The target is a DUF6888 domain-containing protein from Cyanophyceae, the cyanobacteria, and the sequence used here may be a single domain of it. Its binding site combines an exposed strand edge, the face of a neighboring helix and the loops around them.

Target sequence: MSSPIYPTPAQEARCVLLCMNLTRMYVPIYLVRLDERNRNIILLAGEEIEICISEDGEWGYIESTTSPTRG

Starting binder, a 79-residue miniprotein: QPPYYVLKMTNDPEGGYVPKVTVESSNGEISQEEFDELYEEYAEEYVKKAESEEEAMIINTVIAVRVFLKLIRKLAEEQ

Predicted structure:
């Protein structure tokens, strides 16, 4: 019934792949964080790259208020 | 405050991208000593197989990330 709070295998694989690809492009990885509340992995890299990896291994850039287009 | 687990990497611009890696946790659940021990063990084994500085850079980064995630999983299994 209750779920453990740790990265899923899909998250681990995605995280490793993204870190490898970023490093291959000479984009430094600064931070990898697991947020227990929503089980997301957050990657901070390069100058303004923030990536969220959800528990199913899907990923995307974190959109904050970078523009007043939708906001 | 809910617990958090953070891996931080600091680039060394002179060292061919051999990162300095630290771990943090809200209550010290992951010790830096335990992380360092595992990281150095795996990195030493795999980095010696690298055929270039680029390969070594990738290996160092990937192993740091994998050890970090492995330790989080270990903690969850221990309750």
């Amino acid at each position: 019934m209750s779920s453990p709070i740790y990265p899923t295998p899909a998250q681990e694989a995605r995280c490793v792949l993204l870190c490898m690809n970023l490093t291959r492009m000479y984009v430094p990885i600064y931070l990898v964080r697991l947020d227990e509340r929503n089980r997301n992995i957050i990657l901070l890299a390069g100058e303004e790259i923030e990536i969220c990896i959800s528990e199913d291994g899907e990923w995307g850039y974190i959109e904050s208020t970078t523009s007043p287009t939708r906001g | 405050q809910p617990p958090y687990y953070v891996l931080k990497m600091t680039n060394d611009p002179e060292g061919g991208y051999v990162p300095k890696v630290t771990v943090e946790s809200s209550n010290g659940e992951i010790s830096q000593e335990e992380f360092d021990e595992l990281y150095e063990e795996y990195a030493e084994e795999y980095v010696k197989k690298a055929e270039s500085e680029e390969e070594a850079m990738i290996i160092n980064t990937v192993i740091a990330v994998r050890v970090f995630l492995k330790l989080i999983r270990k903690l969850a299994e221990e309750q």

Every structure described here, and every gain, loss or lack of change, is estimated by computation rather than measured.

At the start, Tyr5, Leu7 and Met9 in the binder's first strand form backbone hydrogen bonds with target Leu34, Val32 and Tyr30, respectively. The binder's second helix lays mostly hydrophobic side chains across a surface running from target Tyr26 to Tyr6. Each design is made from, and compared with, the best one so far, called the reference.

The first design carries p.Pro2Trp/p.Glu54Arg. Binder Pro2, in the N-terminal loop, grazes target Glu36, while Glu54, in the second helix, hardly reaches target Arg24 and Tyr26. The predicted effect is neutral, so the reference stands. Arg54 rests against both residues and hydrogen-bonds to the Arg24 backbone, but Trp2 finds no lasting partner and binder Pro3 leaves Glu36. Gains and losses at the rim may cancel.

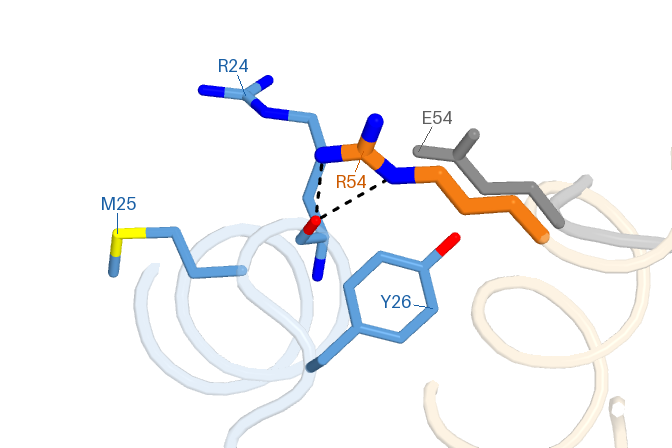
The p.Glu54Arg mutation near target Arg24 and Tyr26, with the old side chain gray, the new one orange and target residues blue. In every panel, a dashed line is a polar contact in that particular model; the text follows the consensus of the predictions, so the two can differ.

Next, p.Leu7Val/p.Val65Ala shortens two side chains. On the binder's strand, Leu7 both pairs with and packs against target Val32; on its helix, Val65 touches target Cys19. Here the predicted effect is negative. Ala65 still reaches Cys19, but Val7 loses the backbone hydrogen bond and only skims the target strand. Looser strand pairing is a plausible cause, though the mutations are not tested apart.

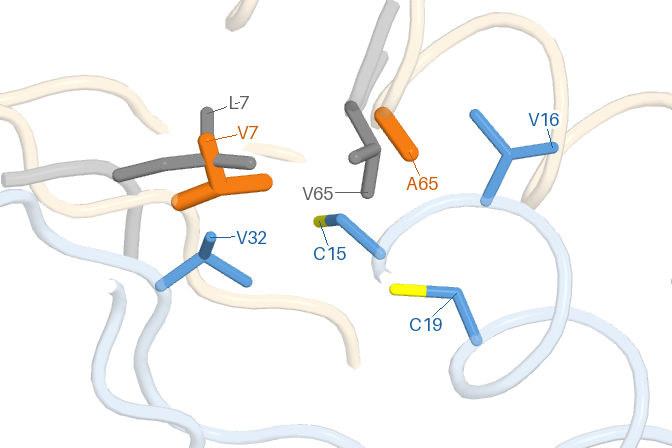
The p.Leu7Val/p.Val65Ala mutations with target Cys15, Val16, Cys19 and Val32.

With p.Leu7Ile/p.Arg73Lys, the leucine facing target Val32 becomes its isomer, and the helix arginine lying against target Tyr6 becomes another cation. The predicted effect is negative. Both new side chains keep those partners, yet the backbone bond at position 7 disappears again. Isoleucine and valine both branch next to the backbone, a shape that may fit poorly here even though it generally suits strands.

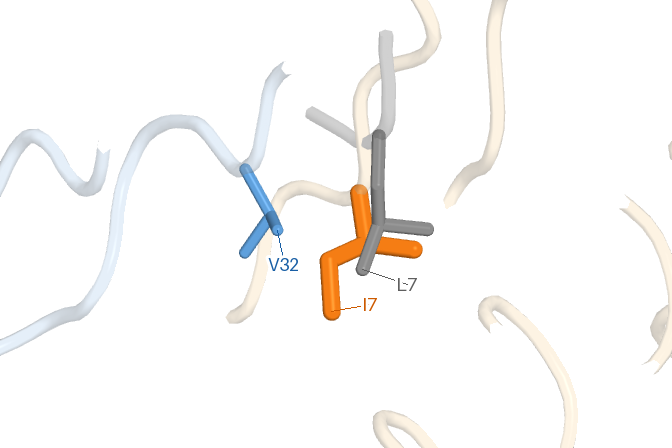
The p.Leu7Ile mutation opposite target Val32.

The mutation p.Asn11Met replaces a polar loop residue that just brushes target Pro28. Its predicted effect is neutral. Met11 makes no persistent contact, and a hydrophobic side chain presumably offers little without a surface to bury against.

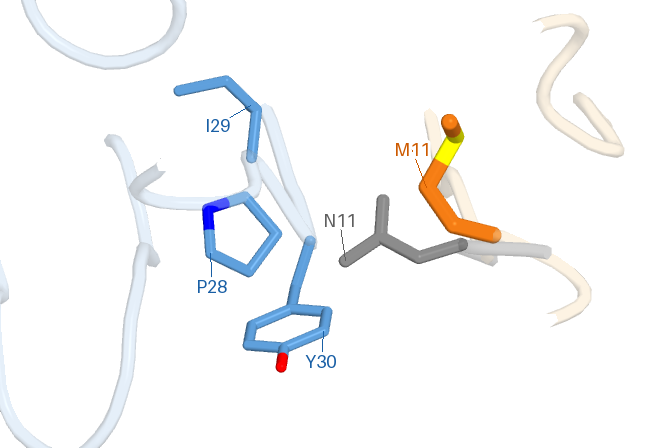
The p.Asn11Met mutation with target Pro28, Ile29 and Tyr30.

Just ahead of the binder's first strand, p.Pro3Tyr replaces a proline that leans on target Glu36. The predicted effect is positive, and this design becomes the reference. Tyr3 keeps the packing and adds a backbone-to-backbone hydrogen bond with Glu36. Proline has no amide hydrogen and restricts the chain's shape, so removing it probably lets the strand pairing extend.

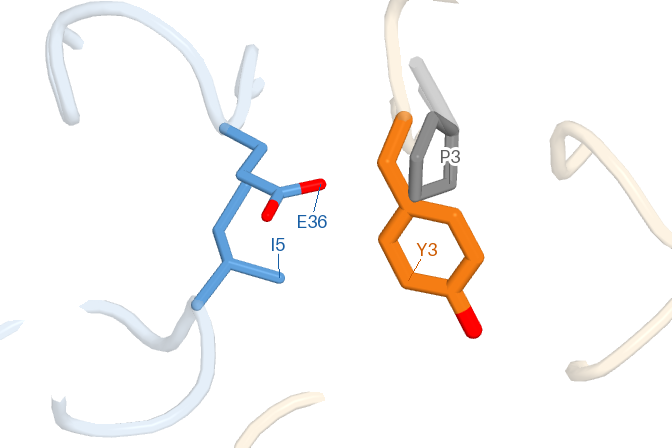
The p.Pro3Tyr mutation beside target Ile5 and Glu36.

Two aromatic rings enter with p.Met9Phe/p.Ala76Phe. Binder Met9 touches target Ile29 and pairs with Tyr30, while binder Ala76, near the helix's end, meets target Tyr6. Together they have a negative predicted effect. Phe9 retains the backbone bond and adds packing against Tyr30, and Phe76 spreads over target Pro4, Ile5 and Tyr6. However, binder Ile72 loses Tyr6, suggesting that the added bulk displaces existing packing.

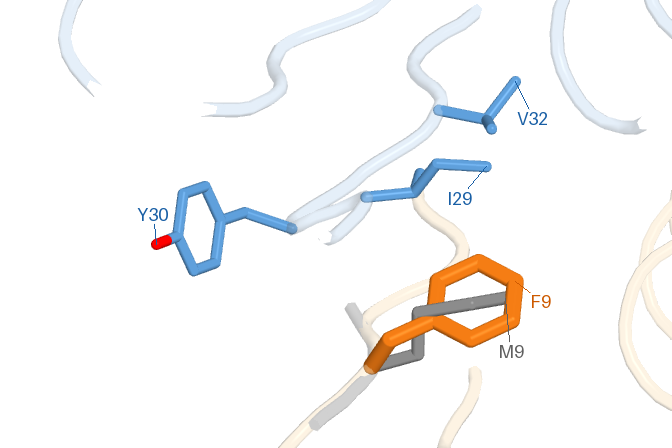
The p.Met9Phe mutation with target Ile29, Tyr30 and Val32.

The design p.Val62Tyr/p.Ala76Asp changes helix residues that contact target Met20 and Tyr6, respectively. Its predicted effect is negative. Both contacts survive and Tyr62 also reaches target Val16, but binder Leu69 parts from target Pro7 and Cys15. The large ring may shift the helix, or aspartate, a poor helix former, may unsettle its end.

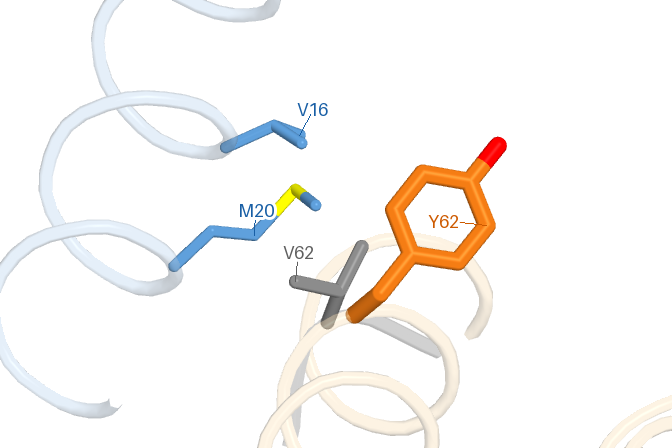
The p.Val62Tyr mutation next to target Val16 and Met20.

In p.Tyr3Lys/p.Val62Asp, charges replace the tyrosine bonded to target Glu36 and the valine resting on target Met20. The predicted effect comes out negative. Lys3 preserves the backbone bond and touches target Ile5, whereas Asp62 loses Met20 and scarcely meets target Val16. The likelier culprit is the aspartate, since burying a carboxylate against a nonpolar patch strips away its water without compensation.

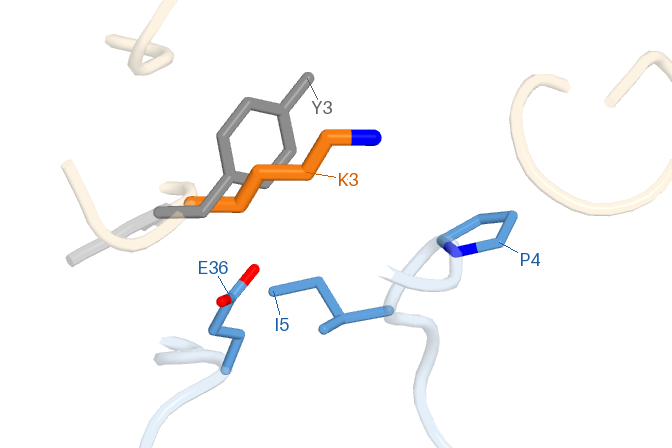
The p.Tyr3Lys mutation with target Pro4, Ile5 and Glu36.

The pair p.Tyr3Thr/p.Glu54Met shrinks the partner of target Glu36 and removes the charge loosely adjoining target Arg24 and Tyr26. This time the predicted effect is neutral. Thr3 keeps both the packing and the backbone bond, and Met54 settles against Arg24 and Tyr26. This supports the idea that the backbone at position 3 matters more than an aromatic ring.

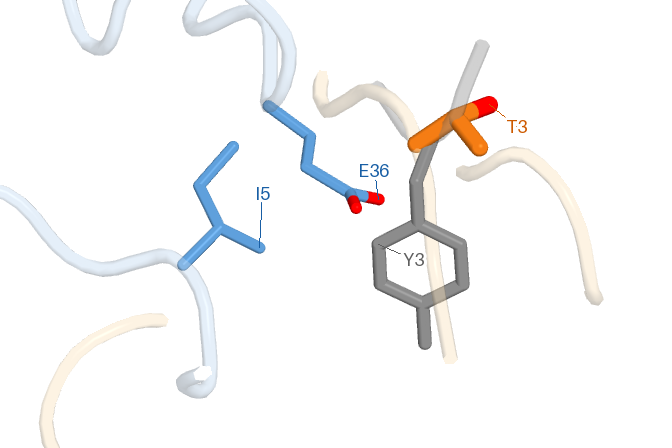
The p.Tyr3Thr mutation beside target Ile5 and Glu36.

Both residues changed by p.Leu7Phe/p.Phe68Arg press on target Val32, one from the binder's strand and one from its helix. The predicted effect is strongly negative. No reliable bound arrangement emerges, so there are no new contacts to interpret. A ring at position 7 could crowd the paired strands, and arginine could bring an unpaired charge into the hydrophobic center.

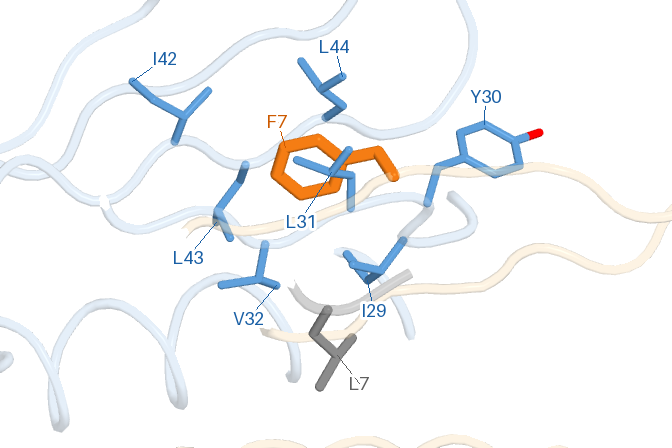
The p.Leu7Phe mutation, overlaid on the reference's pose, with target Ile29 to Val32 and Ile42 to Leu44.

In p.Val6Leu/p.Glu54Asp, a strand valine touching target Leu31 and Arg33 grows, and the glutamate near target Arg24 and Tyr26 shortens. The result is a neutral predicted effect. Leu6 keeps the same partners and Asp54 hydrogen-bonds to Tyr26, while binder Lys8 slips off Leu31. Both positions seem to tolerate modest changes.

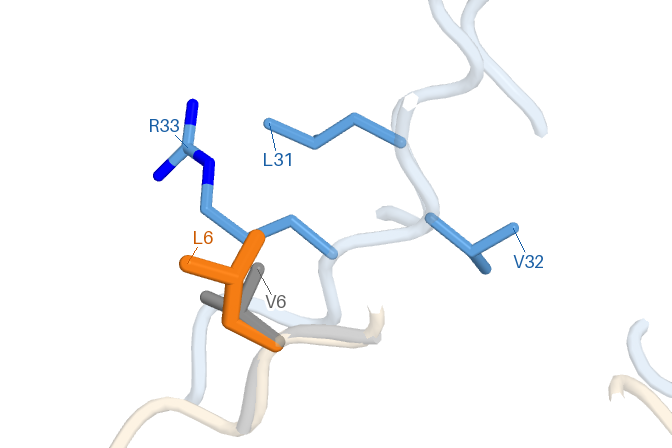
The p.Val6Leu mutation across from target Leu31, Val32 and Arg33.

Two helix arginines are replaced in p.Arg66Met/p.Arg73Trp. Arg66 lies against target Val16. In the current reference, Arg73 packs with target Tyr6, hydrogen-bonds to the backbone of target Pro7 and forms a salt bridge with target Glu12. The predicted effect is negative. Met66 makes only marginal contact, and Trp73 touches Tyr6 and Pro7 without either polar interaction. Aromatic packing probably cannot replace what the charged group of Arg73 supplies, though position 66 may contribute too.

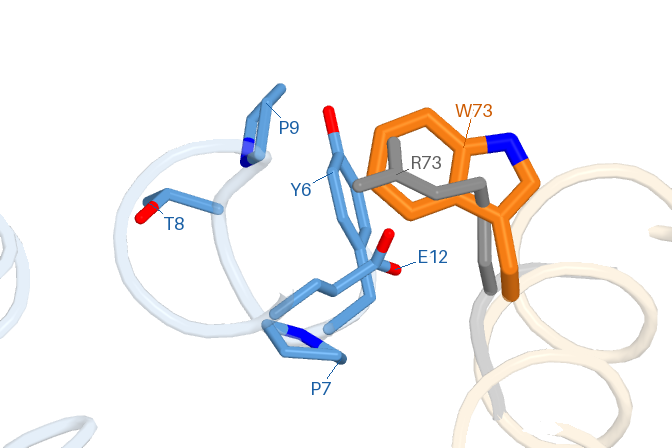
The p.Arg73Trp mutation with target Tyr6, Pro7 and Glu12.

The design p.Tyr3Trp/p.Tyr4His alters adjacent binder tyrosines, the first bonded to target Glu36 and the second lightly touching target Leu34 and Asp35. A negative predicted effect follows. Neither new residue makes more than glancing contact, and the backbone bond to Glu36 is gone. Avoiding proline evidently does not guarantee that bond; tryptophan's bulk or the neighboring histidine may pull the segment away.

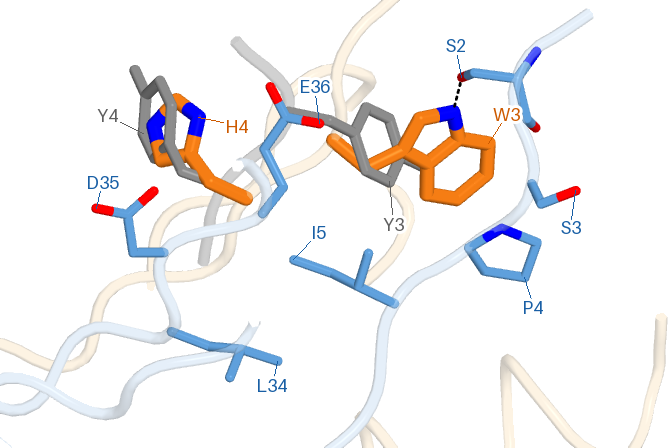
The p.Tyr3Trp/p.Tyr4His mutations near target Ile5, Leu34, Asp35 and Glu36.

Closer to the binder's N-terminus, p.Pro2Ser changes a residue with no stable target contact in the reference. The predicted effect is neutral. Ser2 merely grazes target Glu36, so this position probably lies too far out for removing a proline to extend the pairing.

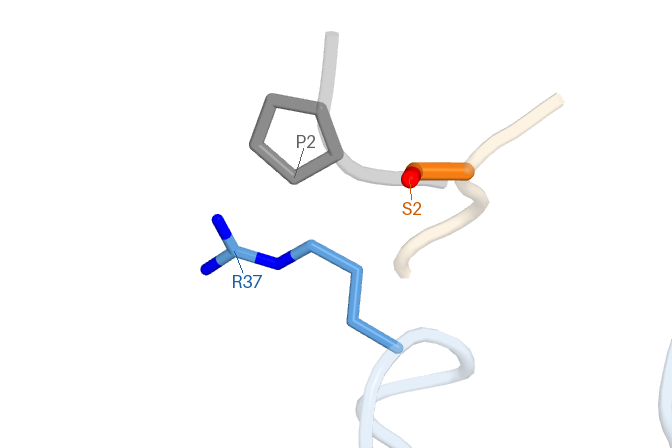
The p.Pro2Ser mutation with target Arg37.

Along the binder's helix, p.Met57Arg/p.Leu69Phe replaces a methionine touching target Thr23 and a leucine seated among target Pro7, Glu12 and Cys15. The predicted effect is positive, and both mutations join Tyr3 in the new reference. Arg57 hydrogen-bonds to the Thr23 backbone and packs against target Thr23 and Tyr26. Phe69 keeps the leucine's partners and extends to target Val32 and Ile41, although binder Val65 and Ile72 lose target Cys19 and Pro7, respectively. A better-filled pocket and a polar anchor at the rim may both help, but their shares cannot be separated.

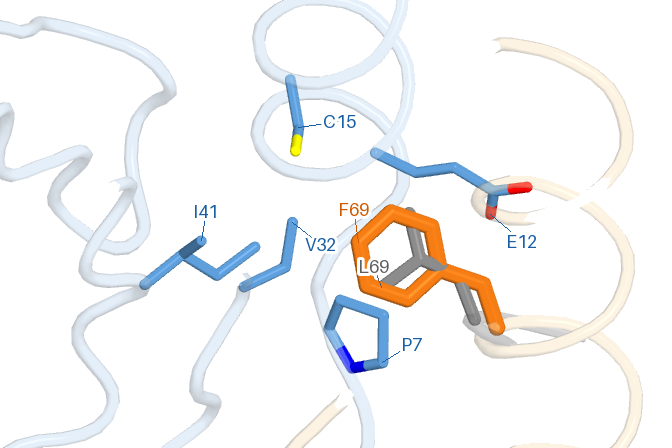
The p.Leu69Phe mutation among target Pro7, Glu12, Cys15, Val32 and Ile41.

The design p.Asn11Pro/p.Glu14Asp changes a binder loop where Asn11 skims target Pro28 and Glu14 has no consistent target partner. Its predicted effect is neutral. Pro11 now rests on target Tyr30, while Asp14 remains unengaged. The added contact may be too peripheral to matter.

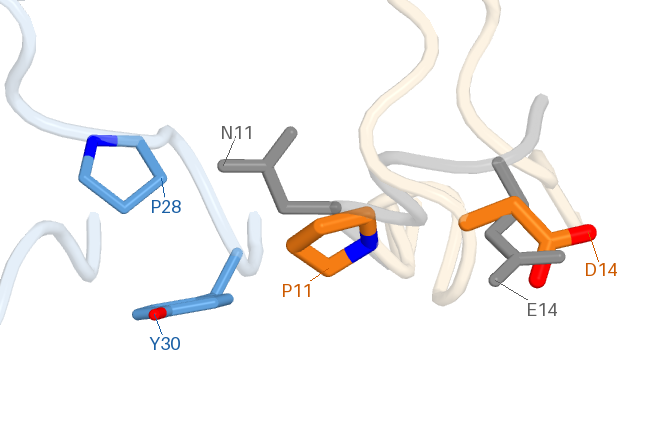
The p.Asn11Pro/p.Glu14Asp mutations with target Pro28 and Tyr30.

Made alone, p.Asn11Pro replaces the same asparagine beside target Pro28. Again the predicted effect is neutral. The contact with target Tyr30 reappears, making it unlikely that Asp14 masks a benefit in the paired design.

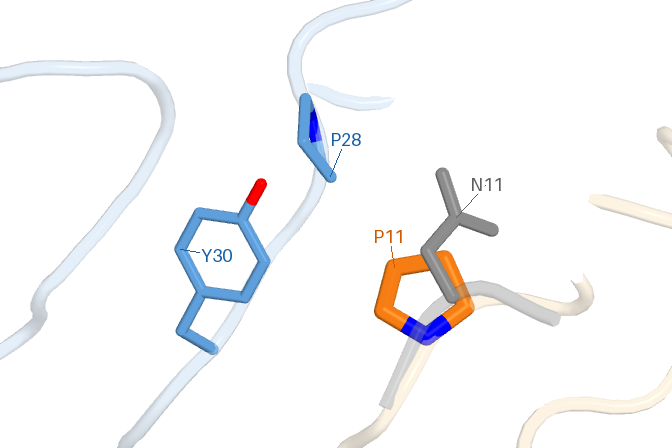
The single p.Asn11Pro mutation with target Pro28 and Tyr30.

The best design overall carries p.Pro3Tyr/p.Met57Arg/p.Leu69Phe. Relative to the start, the predicted effect is strongly positive, and the interface is modelled with confidence.

Final binder sequence: QPYYYVLKMTNDPEGGYVPKVTVESSNGEISQEEFDELYEEYAEEYVKKAESEEEARIINTVIAVRVFFKLIRKLAEEQ

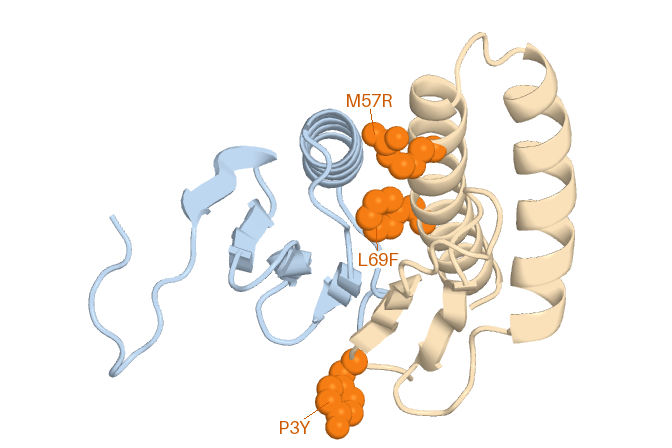
The whole final complex, with the target pale blue, the binder pale orange and the side chains that differ from the start as orange spheres.

Against this target, the predictions favor a binder strand whose positions 3, 5, 7 and 9 pair with the backbone of target Glu36, Leu34, Val32 and Tyr30. Tyrosine or threonine serves at binder position 3, and leucine is preferred at 7, where every replacement tried, always alongside another mutation, fares worse.

On the binder's helix, they favor a hydrophobic face: Ile58 and Val62 against target Met20, Phe68 and Phe69 around target Val32, and Ile72 and a small Ala76 beside target Tyr6. Arginines flank that face, with Arg57 reaching the backbone of target Thr23 and Arg73 pairing with target Glu12. Binder positions 2, 11, 14 and 54 show little response to the mutations tried. Judging from paired mutations, the predictions discourage charge at 62 or 68, a bulky or acidic residue at 76, loss of Arg73, and changes that loosen the strand's backbone hydrogen bonds.